Q: A phenylalanine sits in a loop of the target, an HTH hxlR-type domain-containing protein from Amycolatopsis, facing a 91-residue minibinder with three helices.

The target is: MTDLVPDEDIPYRQAVLEGLRVTRGDWTVAVLSTLALGKLAYSDIVDSVNATEDRIGWRSHDRPLSNRVLTNTLRRLEEDNLVARTEKGGRGRTFDGVDYQLTEAGQELLIALRPLASWAEKYRGARSSTPKA

The starting binder is: SRRRRRLRRRYRRLRRRHRRFRARAKAVALQPEPSPAEIRSLLAEAERLKADMQAFRRDYAGEGKEEREDAEDIIEKSIEPNIAQIREALQ

Predicted complex (target, then binder):
Amino acid sequence: MTDLVPDEDIPYRQAVLEGLRVTRGDWTVAVLSTLALGKLAYSDIVDSVNATEDRIGWRSHDRPLSNRVLTNTLRRLEEDNLVARTEKGGRGRTFDGVDYQLTEAGQELLIALRPLASWAEKYRGARSSTPKA
Amino acid sequence: SRRRRRLRRRYRRLRRRHRRFRARAKAVALQPEPSPAEIRSLLAEAERLKADMQAFRRDYAGEGKEEREDAEDIIEKSIEPNIAQIREALQ
Repeated sequence: MTDLVPDEDIPYRQAVLEGLRVTRGDWTVAVLSTLALGKLAYSDIVDSVNATEDRIGWRSHDRPLSNRVLTNTLRRLEEDNLVARTEKGGRGRTFDGVDYQLTEAGQELLIALRPLASWAEKYRGARSSTPKA
Repeated sequence: SRRRRRLRRRYRRLRRRHRRFRARAKAVALQPEPSPAEIRSLLAEAERLKADMQAFRRDYAGEGKEEREDAEDIIEKSIEPNIAQIREALQ
């Protein structure tokens, strides 16, 4: 039961590499996770991401998400069809600007990441224990 | 340096004004019948904030690349779309 990559698993290896590529970037998962709660306007995304970091103590990031990094992150997520823009109608009264929301693919990607998060939690002590170093 | 610290303070004040403007804009949008005068006042606030962020970018040209780029994105991605929507509400 140790044959994890038989000859027919080349598509699996390639698919894993594709998944890793679309999740790259320091803020990608934070932005996706923030949008999982519902659509948000551009400036509300940056505020919500940074408010979450304040609450959890900046464990994953050492500086705030900037608007330029958010802009670049959103552009890439749109190109990969993980996030979509929703423009509000020109005749309806809204002063929030353009909203962003997860696509179905974006929602499914977050679900697909859950086993990876469980793995990371399970082995955290083995990787980052200061007394063992 | 003193100039770098002054740049950061000025930018932080602009960011606070932007947050307050967004909160006001949302509140006005939720009113059943905001007066044209209130909508014009909101538009004037947005135009002044845009102008002050643009002045910041000019005054510190060659410095504060991160802050100037951040301001550019706020102008493009937040303030200008808000202005367009507020102007539509006056038509």

What kind of evidence do we have?

A: Every structure and every change in binding here is computed by a model, and none is measured. Each step mutates the running best, initially the starting binder.

Q: The first step is R22Y with Q85Y. In the binder's first helix, R22 touches target S43 and forms salt bridges with D44 and D47. In its third, Q85 lies against target T94, F95 and G97, hydrogen bonding to the D96 and G97 backbone. What does this do to predicted affinity?

A: It reduces it sharply, leaving no reliable placement for the binder. Tyrosine lacks arginine's charge and may be too bulky for glutamine's spot, but either mutation could be responsible.

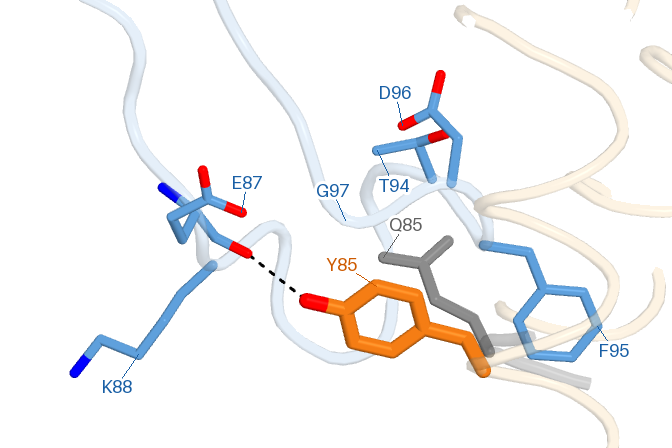
Q85Y near target T94, F95, D96 and G97, with the old side chain gray, the new one orange and target residues blue, as in every close-up. Only one of the repeated predictions is pictured each time, with dashes for its possible hydrogen bonds; the text counts only contacts that most of the models share.

Q: Next come E69V and E88D, in the third helix. Binder E69 holds target R68 through a salt bridge, packing and a backbone hydrogen bond, while E88 has no steady partner. Is predicted binding better, or not?

A: Not better; it's worse. V69 merely rests against R68, and binder D73 loses its hydrogen bond to target T71. Removing an acid from beside that arginine is the likely cost.

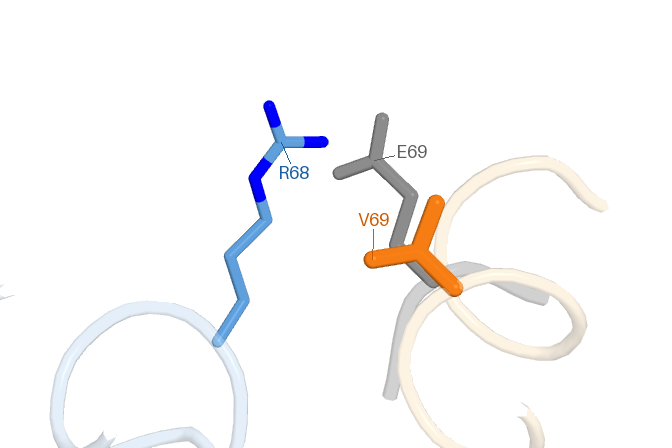
E69V beside target R68.

Q: Binder R19, in the first helix, grazes target D47, and Q31, in the following loop, makes a backbone hydrogen bond to target R93. Are R19K and Q31N bad news for binding?

A: Yes, the prediction is worse. Neither new residue keeps a steady contact, and binder D73 again lets go of target T71. Both side chains are shorter, though reach alone doesn't explain a lost backbone bond.

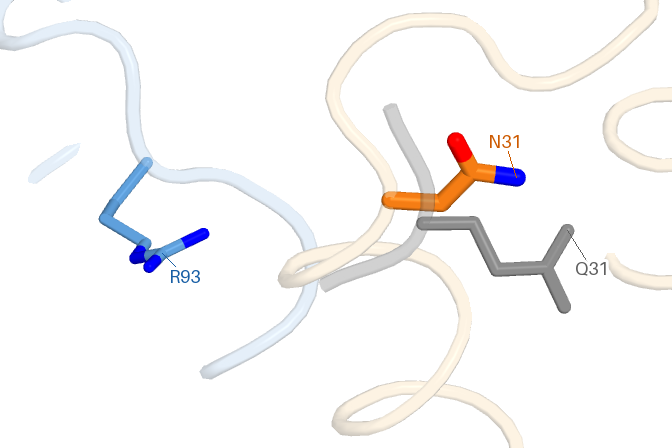
Q31N beside target R93.

Q: What would you expect from E69R with Q85L? Binder E69 pairs with target R68, and Q85 bonds to the backbone of the target's F95 loop.

A: Expect much weaker binding, with no dependable model of the complex. Arginine would face a like charge, and leucine's side chain cannot hydrogen bond, so both are suspects.

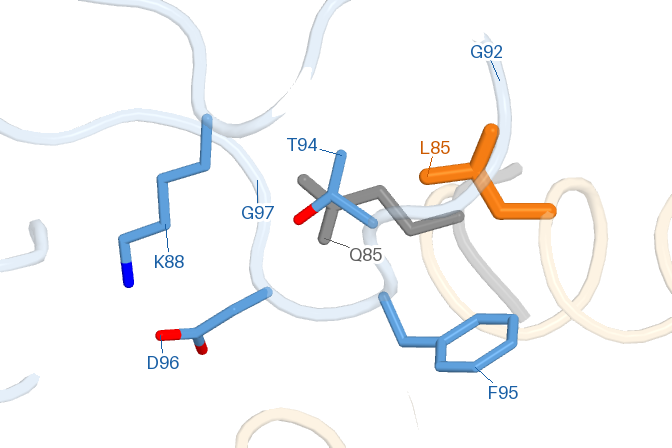
Q85L near target T94, F95, D96 and G97.

Q: Binder S41, in the second helix, has no steady contact, and N82, in the third, hydrogen bonds to the backbone of target G97. How does S41A with N82K stack up against the running best?

A: Far behind it in the prediction, and its position is uncertain. Lysine may fit poorly against that backbone, though S41A isn't cleared.

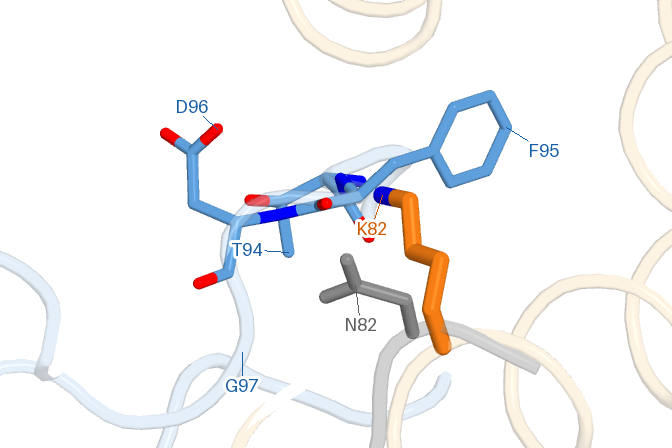
N82K, laid onto the earlier design's pose, near target F95, D96 and G97.

Q: Binder I86, in the third helix, rests on target F95, while E88 has no lasting contact. What do I86M and E88H do to affinity?

A: They are predicted to reduce it greatly, and no trustworthy arrangement emerges. Flexible methionine may support the ring less well than isoleucine, but histidine's share is unknown.

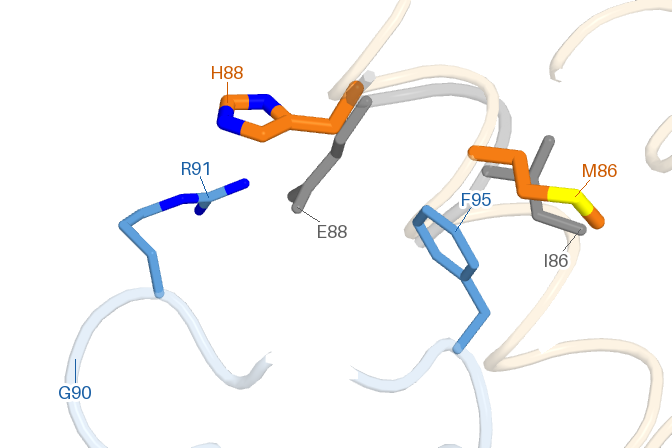
I86M and E88H near target G90, R91 and F95.

Q: Binder A25, in the first helix, brushes target F95, and Q31 bonds through its backbone to target R93. Is binding better after A25L and Q31L?

A: No, it's computed to be far worse, without a convincing fit. Leucine at 25 could crowd the ring, although Q31L also alters the binder's loop.

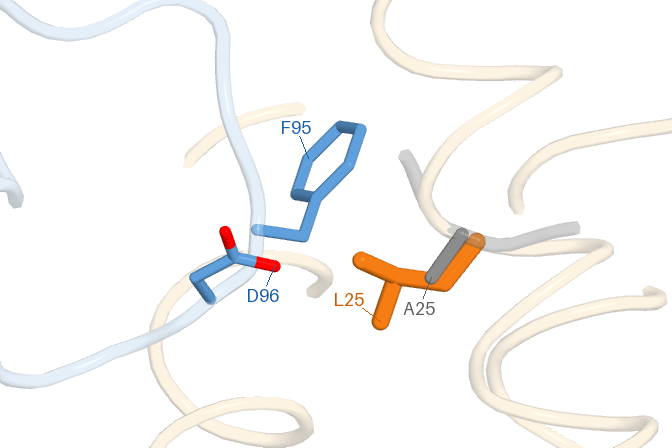
A25L near target F95 and D96.

Q: Binder A29 and I86 both touch target F95, and A29 also makes a backbone hydrogen bond to target R93. Are A29V and I86V bad news?

A: Yes, very bad: the model cannot place the binder with confidence. One side chain grows and the other shrinks, so perhaps the space around F95 needs a particular shape as well as hydrophobicity.

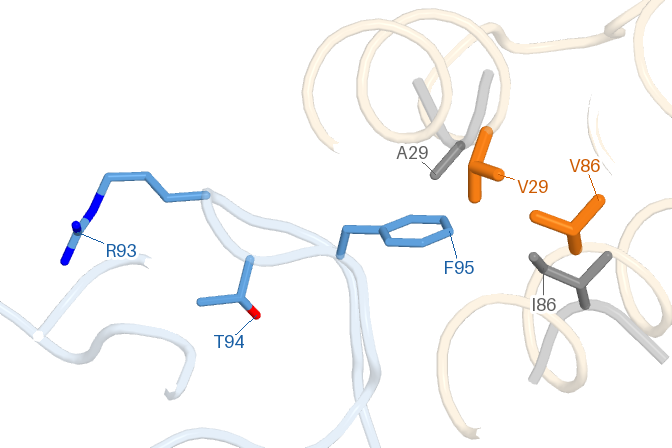
A29V and I86V near target R93, T94 and F95.

Q: What would you expect from A25F with K26E? Binder A25 skims target F95, while K26 forms a salt bridge with target D44 and leans on D96.

A: Probably far weaker binding, with no settled complex. Glutamate would sit between acids, and phenylalanine may be too large for alanine's space.

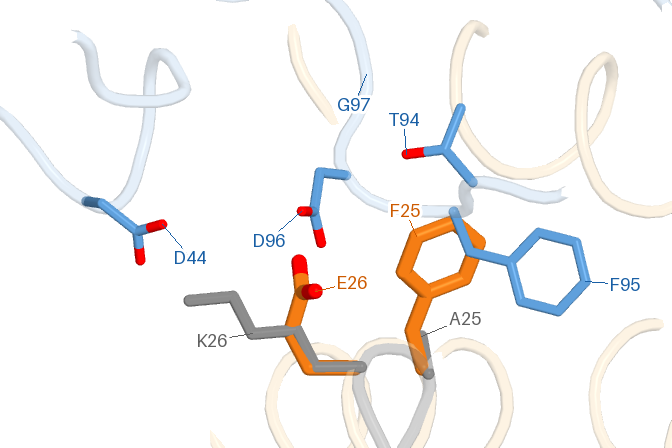
K26E and A25F, laid onto the earlier design's pose, near target D44, F95 and D96.

Q: Now K26R with D73W. Binder K26 pairs with target D44. D73, in the third helix, touches target N67, hydrogen bonds to T71 and the R68 backbone, and forms a salt bridge with R68. How does this compare with the running best?

A: It's predicted to fall far behind, with no credible docking. Arginine keeps the charge, so suspicion falls more on tryptophan displacing a well-connected acid, though neither is tried alone.

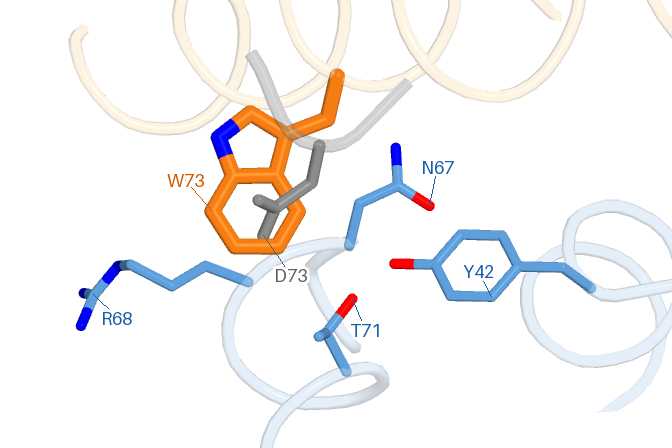
D73W near target Y42, N67, R68 and T71.

Q: Binder L30 only grazes target R93. D70, in the third helix, sits against target N67 and hydrogen bonds to its side chain and backbone. What do L30A and D70E do to affinity?

A: The computed affinity drops steeply, and the placement becomes unreliable. Glutamate may be too long for this close approach, although L30A could contribute.

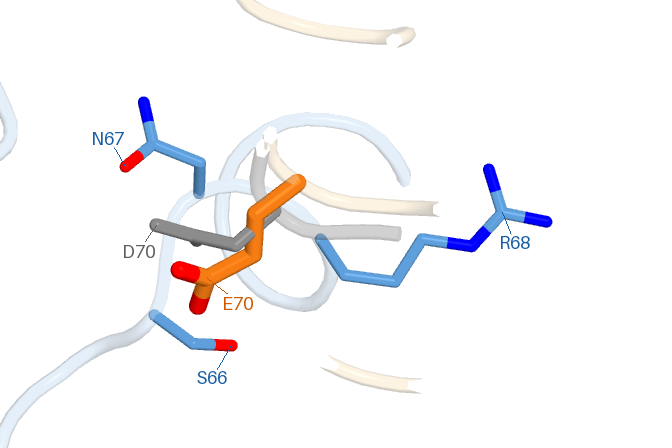
D70E near target S66, N67 and R68.

Q: Binder K26 lies by target D44 and D96, and E88 has no regular partner. Is binding better with K26L and E88D?

A: No, the prediction is much worse and gives no firm position. Leucine gives up the salt bridge with D44, a plausible cause, but E88D also appeared in an earlier loss.

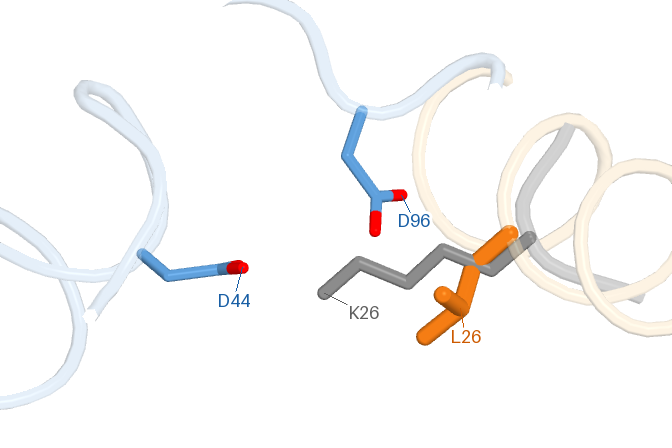
K26L, laid onto the earlier design's pose, near target D44 and D96.

Q: Binder D70 bonds to target N67, and nearby E72 forms a salt bridge with target R68. Is D70E with E72D bad news?

A: Yes, modelled binding is far weaker, with no clear way to dock. Both charges survive, which points to geometry. D70E has now fared badly with different companions, strengthening the suspicion that its length is unwelcome.

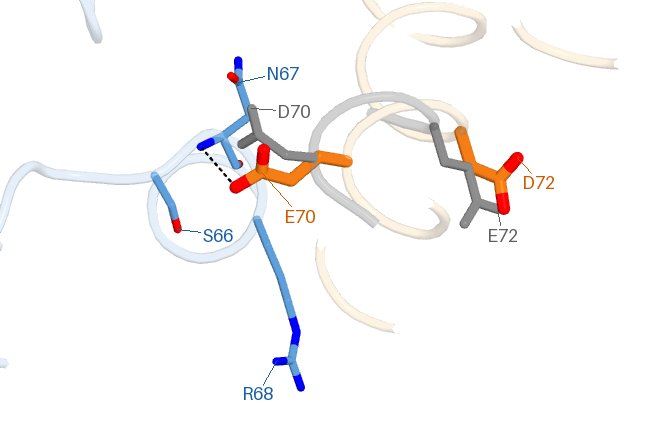
D70E and E72D near target S66, N67 and R68.

Q: What would you expect from D70S with N82Q? Binder D70 hydrogen bonds to target N67, and N82 to the backbone of target G97.

A: Expect much stronger binding; this becomes the running best. S70 nestles against N67, while Q82 bonds to the backbone of target F95 and touches D96. Binder R15 gains a hydrogen bond to target N67, binder P32 a backbone bond to target R93, and binder P81 contact with target G97. A smaller residue at 70 and a longer amide at 82 may seat the helix better, but the credit can't be divided.

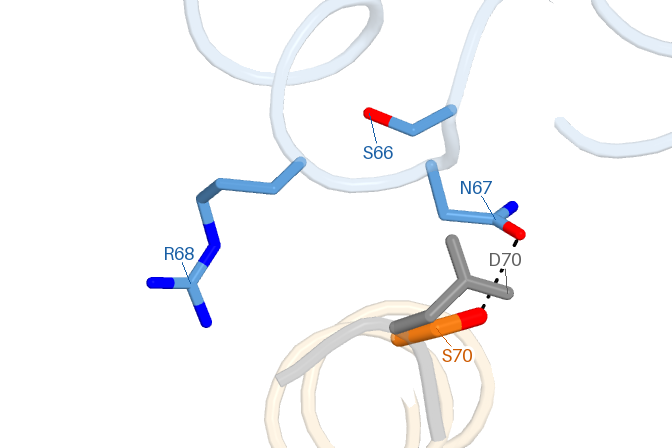
D70S near target S66, N67 and R68.

Q: On that design come A55R and K77L. Binder A55, in the second helix, has no steady contact. K77, in the third, rests on target Y42, close to the like charge of target R85. How does this variant stack up?

A: Ahead in the prediction, so both mutations carry forward. L77 keeps the Y42 contact, and R55 finds no steady partner. Binder E66 now touches and hydrogen bonds to target S66, and binder S70 bonds to the backbone of target R68. Relief of repulsion probably helps, though A55R could act indirectly.

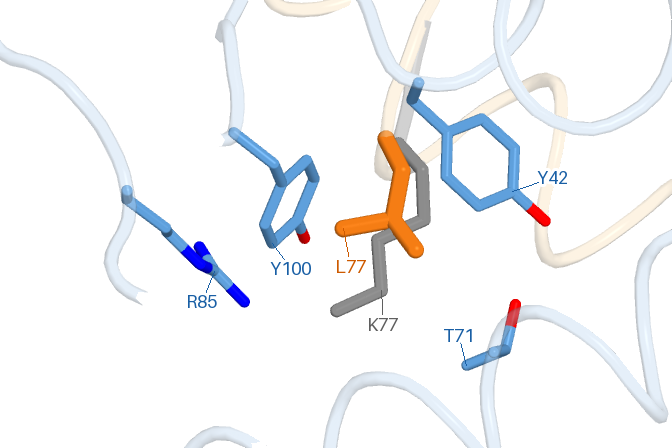
K77L near target Y42, T71, R85 and Y100.

Q: Binder R22 touches target S43 and pairs with D44 and D47, while binder E66 bonds to target S66. What do R22P and E66L do to affinity?

A: They are predicted to reduce it. P22 scarcely reaches S43, and L66 lies against target S66 and R68 without the hydrogen bond. Binder H18 and R19 gain contact with target S43 and D47 respectively, but binder K26 loses its salt bridge to target D44, V28 its contact with F95, and A29 its bond to R93. Proline may distort the first helix.

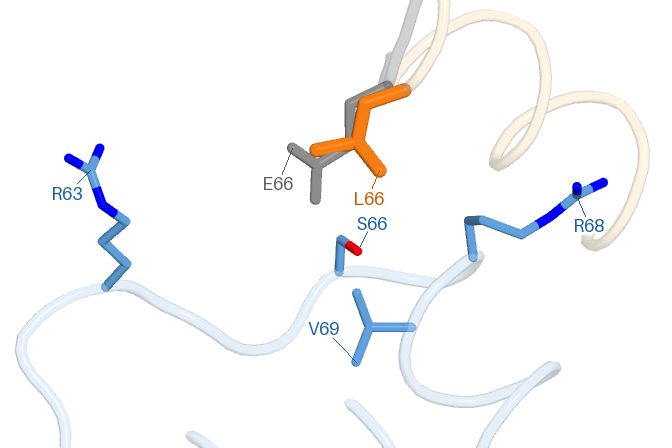
E66L near target R63, S66, R68 and V69.

Q: Binder R22 has those salt bridges, and P34, in the loop, rests against target R93. Is binding better after R22Q and P34D?

A: Not better; it's predicted to be about unchanged, so the running best stays. Q22 touches and hydrogen bonds to target S43, and D34 forms a salt bridge with R93. Binder R19 gains contact with target D47, V28 replaces Q31 in bonding to R93, and binder S78 loses its bond to S43. Gains may offset losses, so R22's charge seems dispensable in this combination.

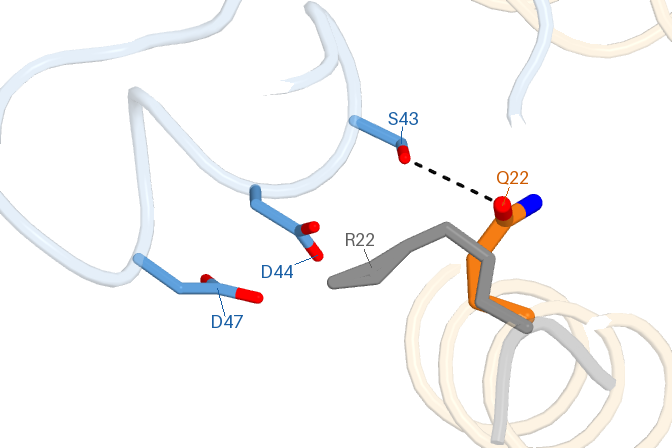
R22Q near target S43, D44 and D47.

Q: Binder S70 bonds to the backbone of target N67 and R68, and both it and binder I74 touch N67. Are S70T and I74M bad news?

A: Yes, predicted binding is far worse. T70 still touches N67 but loses the hydrogen bonds, and M74 hardly reaches it. Binder E66 loses its packing against target S66, while binder E69 loses its backbone bond, and E72 its salt bridge, to target R68. Threonine's extra methyl may crowd this spot, though methionine could share the blame.

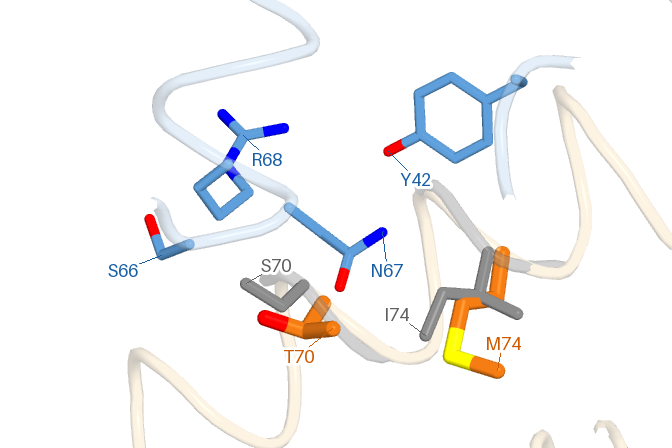
S70T and I74M near target Y42, S66, N67 and R68.

Q: Which design comes out best overall?

A: The one carrying A55R, D70S, K77L and N82Q. It has a confidently modelled interface and is predicted to bind far better than the start.

Its sequence is: SRRRRRLRRRYRRLRRRHRRFRARAKAVALQPEPSPAEIRSLLAEAERLKADMQRFRRDYAGEGKEERESAEDIIELSIEPQIAQIREALQ

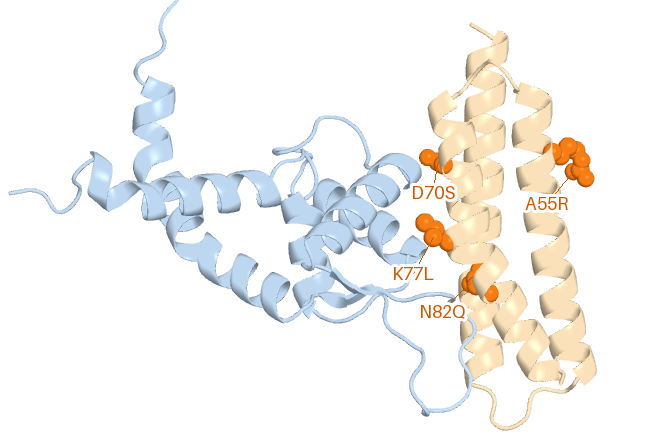
The final complex, with the target pale blue, the binder pale orange and side chains that differ from the start as orange spheres.

Q: What does this target want from a binder?

A: The predictions favor a close hydrophobic fit around target F95, from binder A25, V28, A29, L42, I86 and A89, with glutamines at binder 82 and 85 bonding to that loop's backbone. Binder A29 and Q31 hold target R93 through backbone bonds.

They also favor complementary charges. Binder R15, R19, R22 and K26 face the acidic patch of target D44, D47 and D96, while binder E69, E72 and D73 surround target R68. Small, polar serine suits binder 70, beside target N67, and uncharged leucine suits binder 77, against target Y42.

Since the mutations come in pairs, the warnings are inferences: avoid extra bulk at binder 25, 29 and 70, proline at 22, a positive charge near target R85, and removing the charges at binder 26, 69 and 73.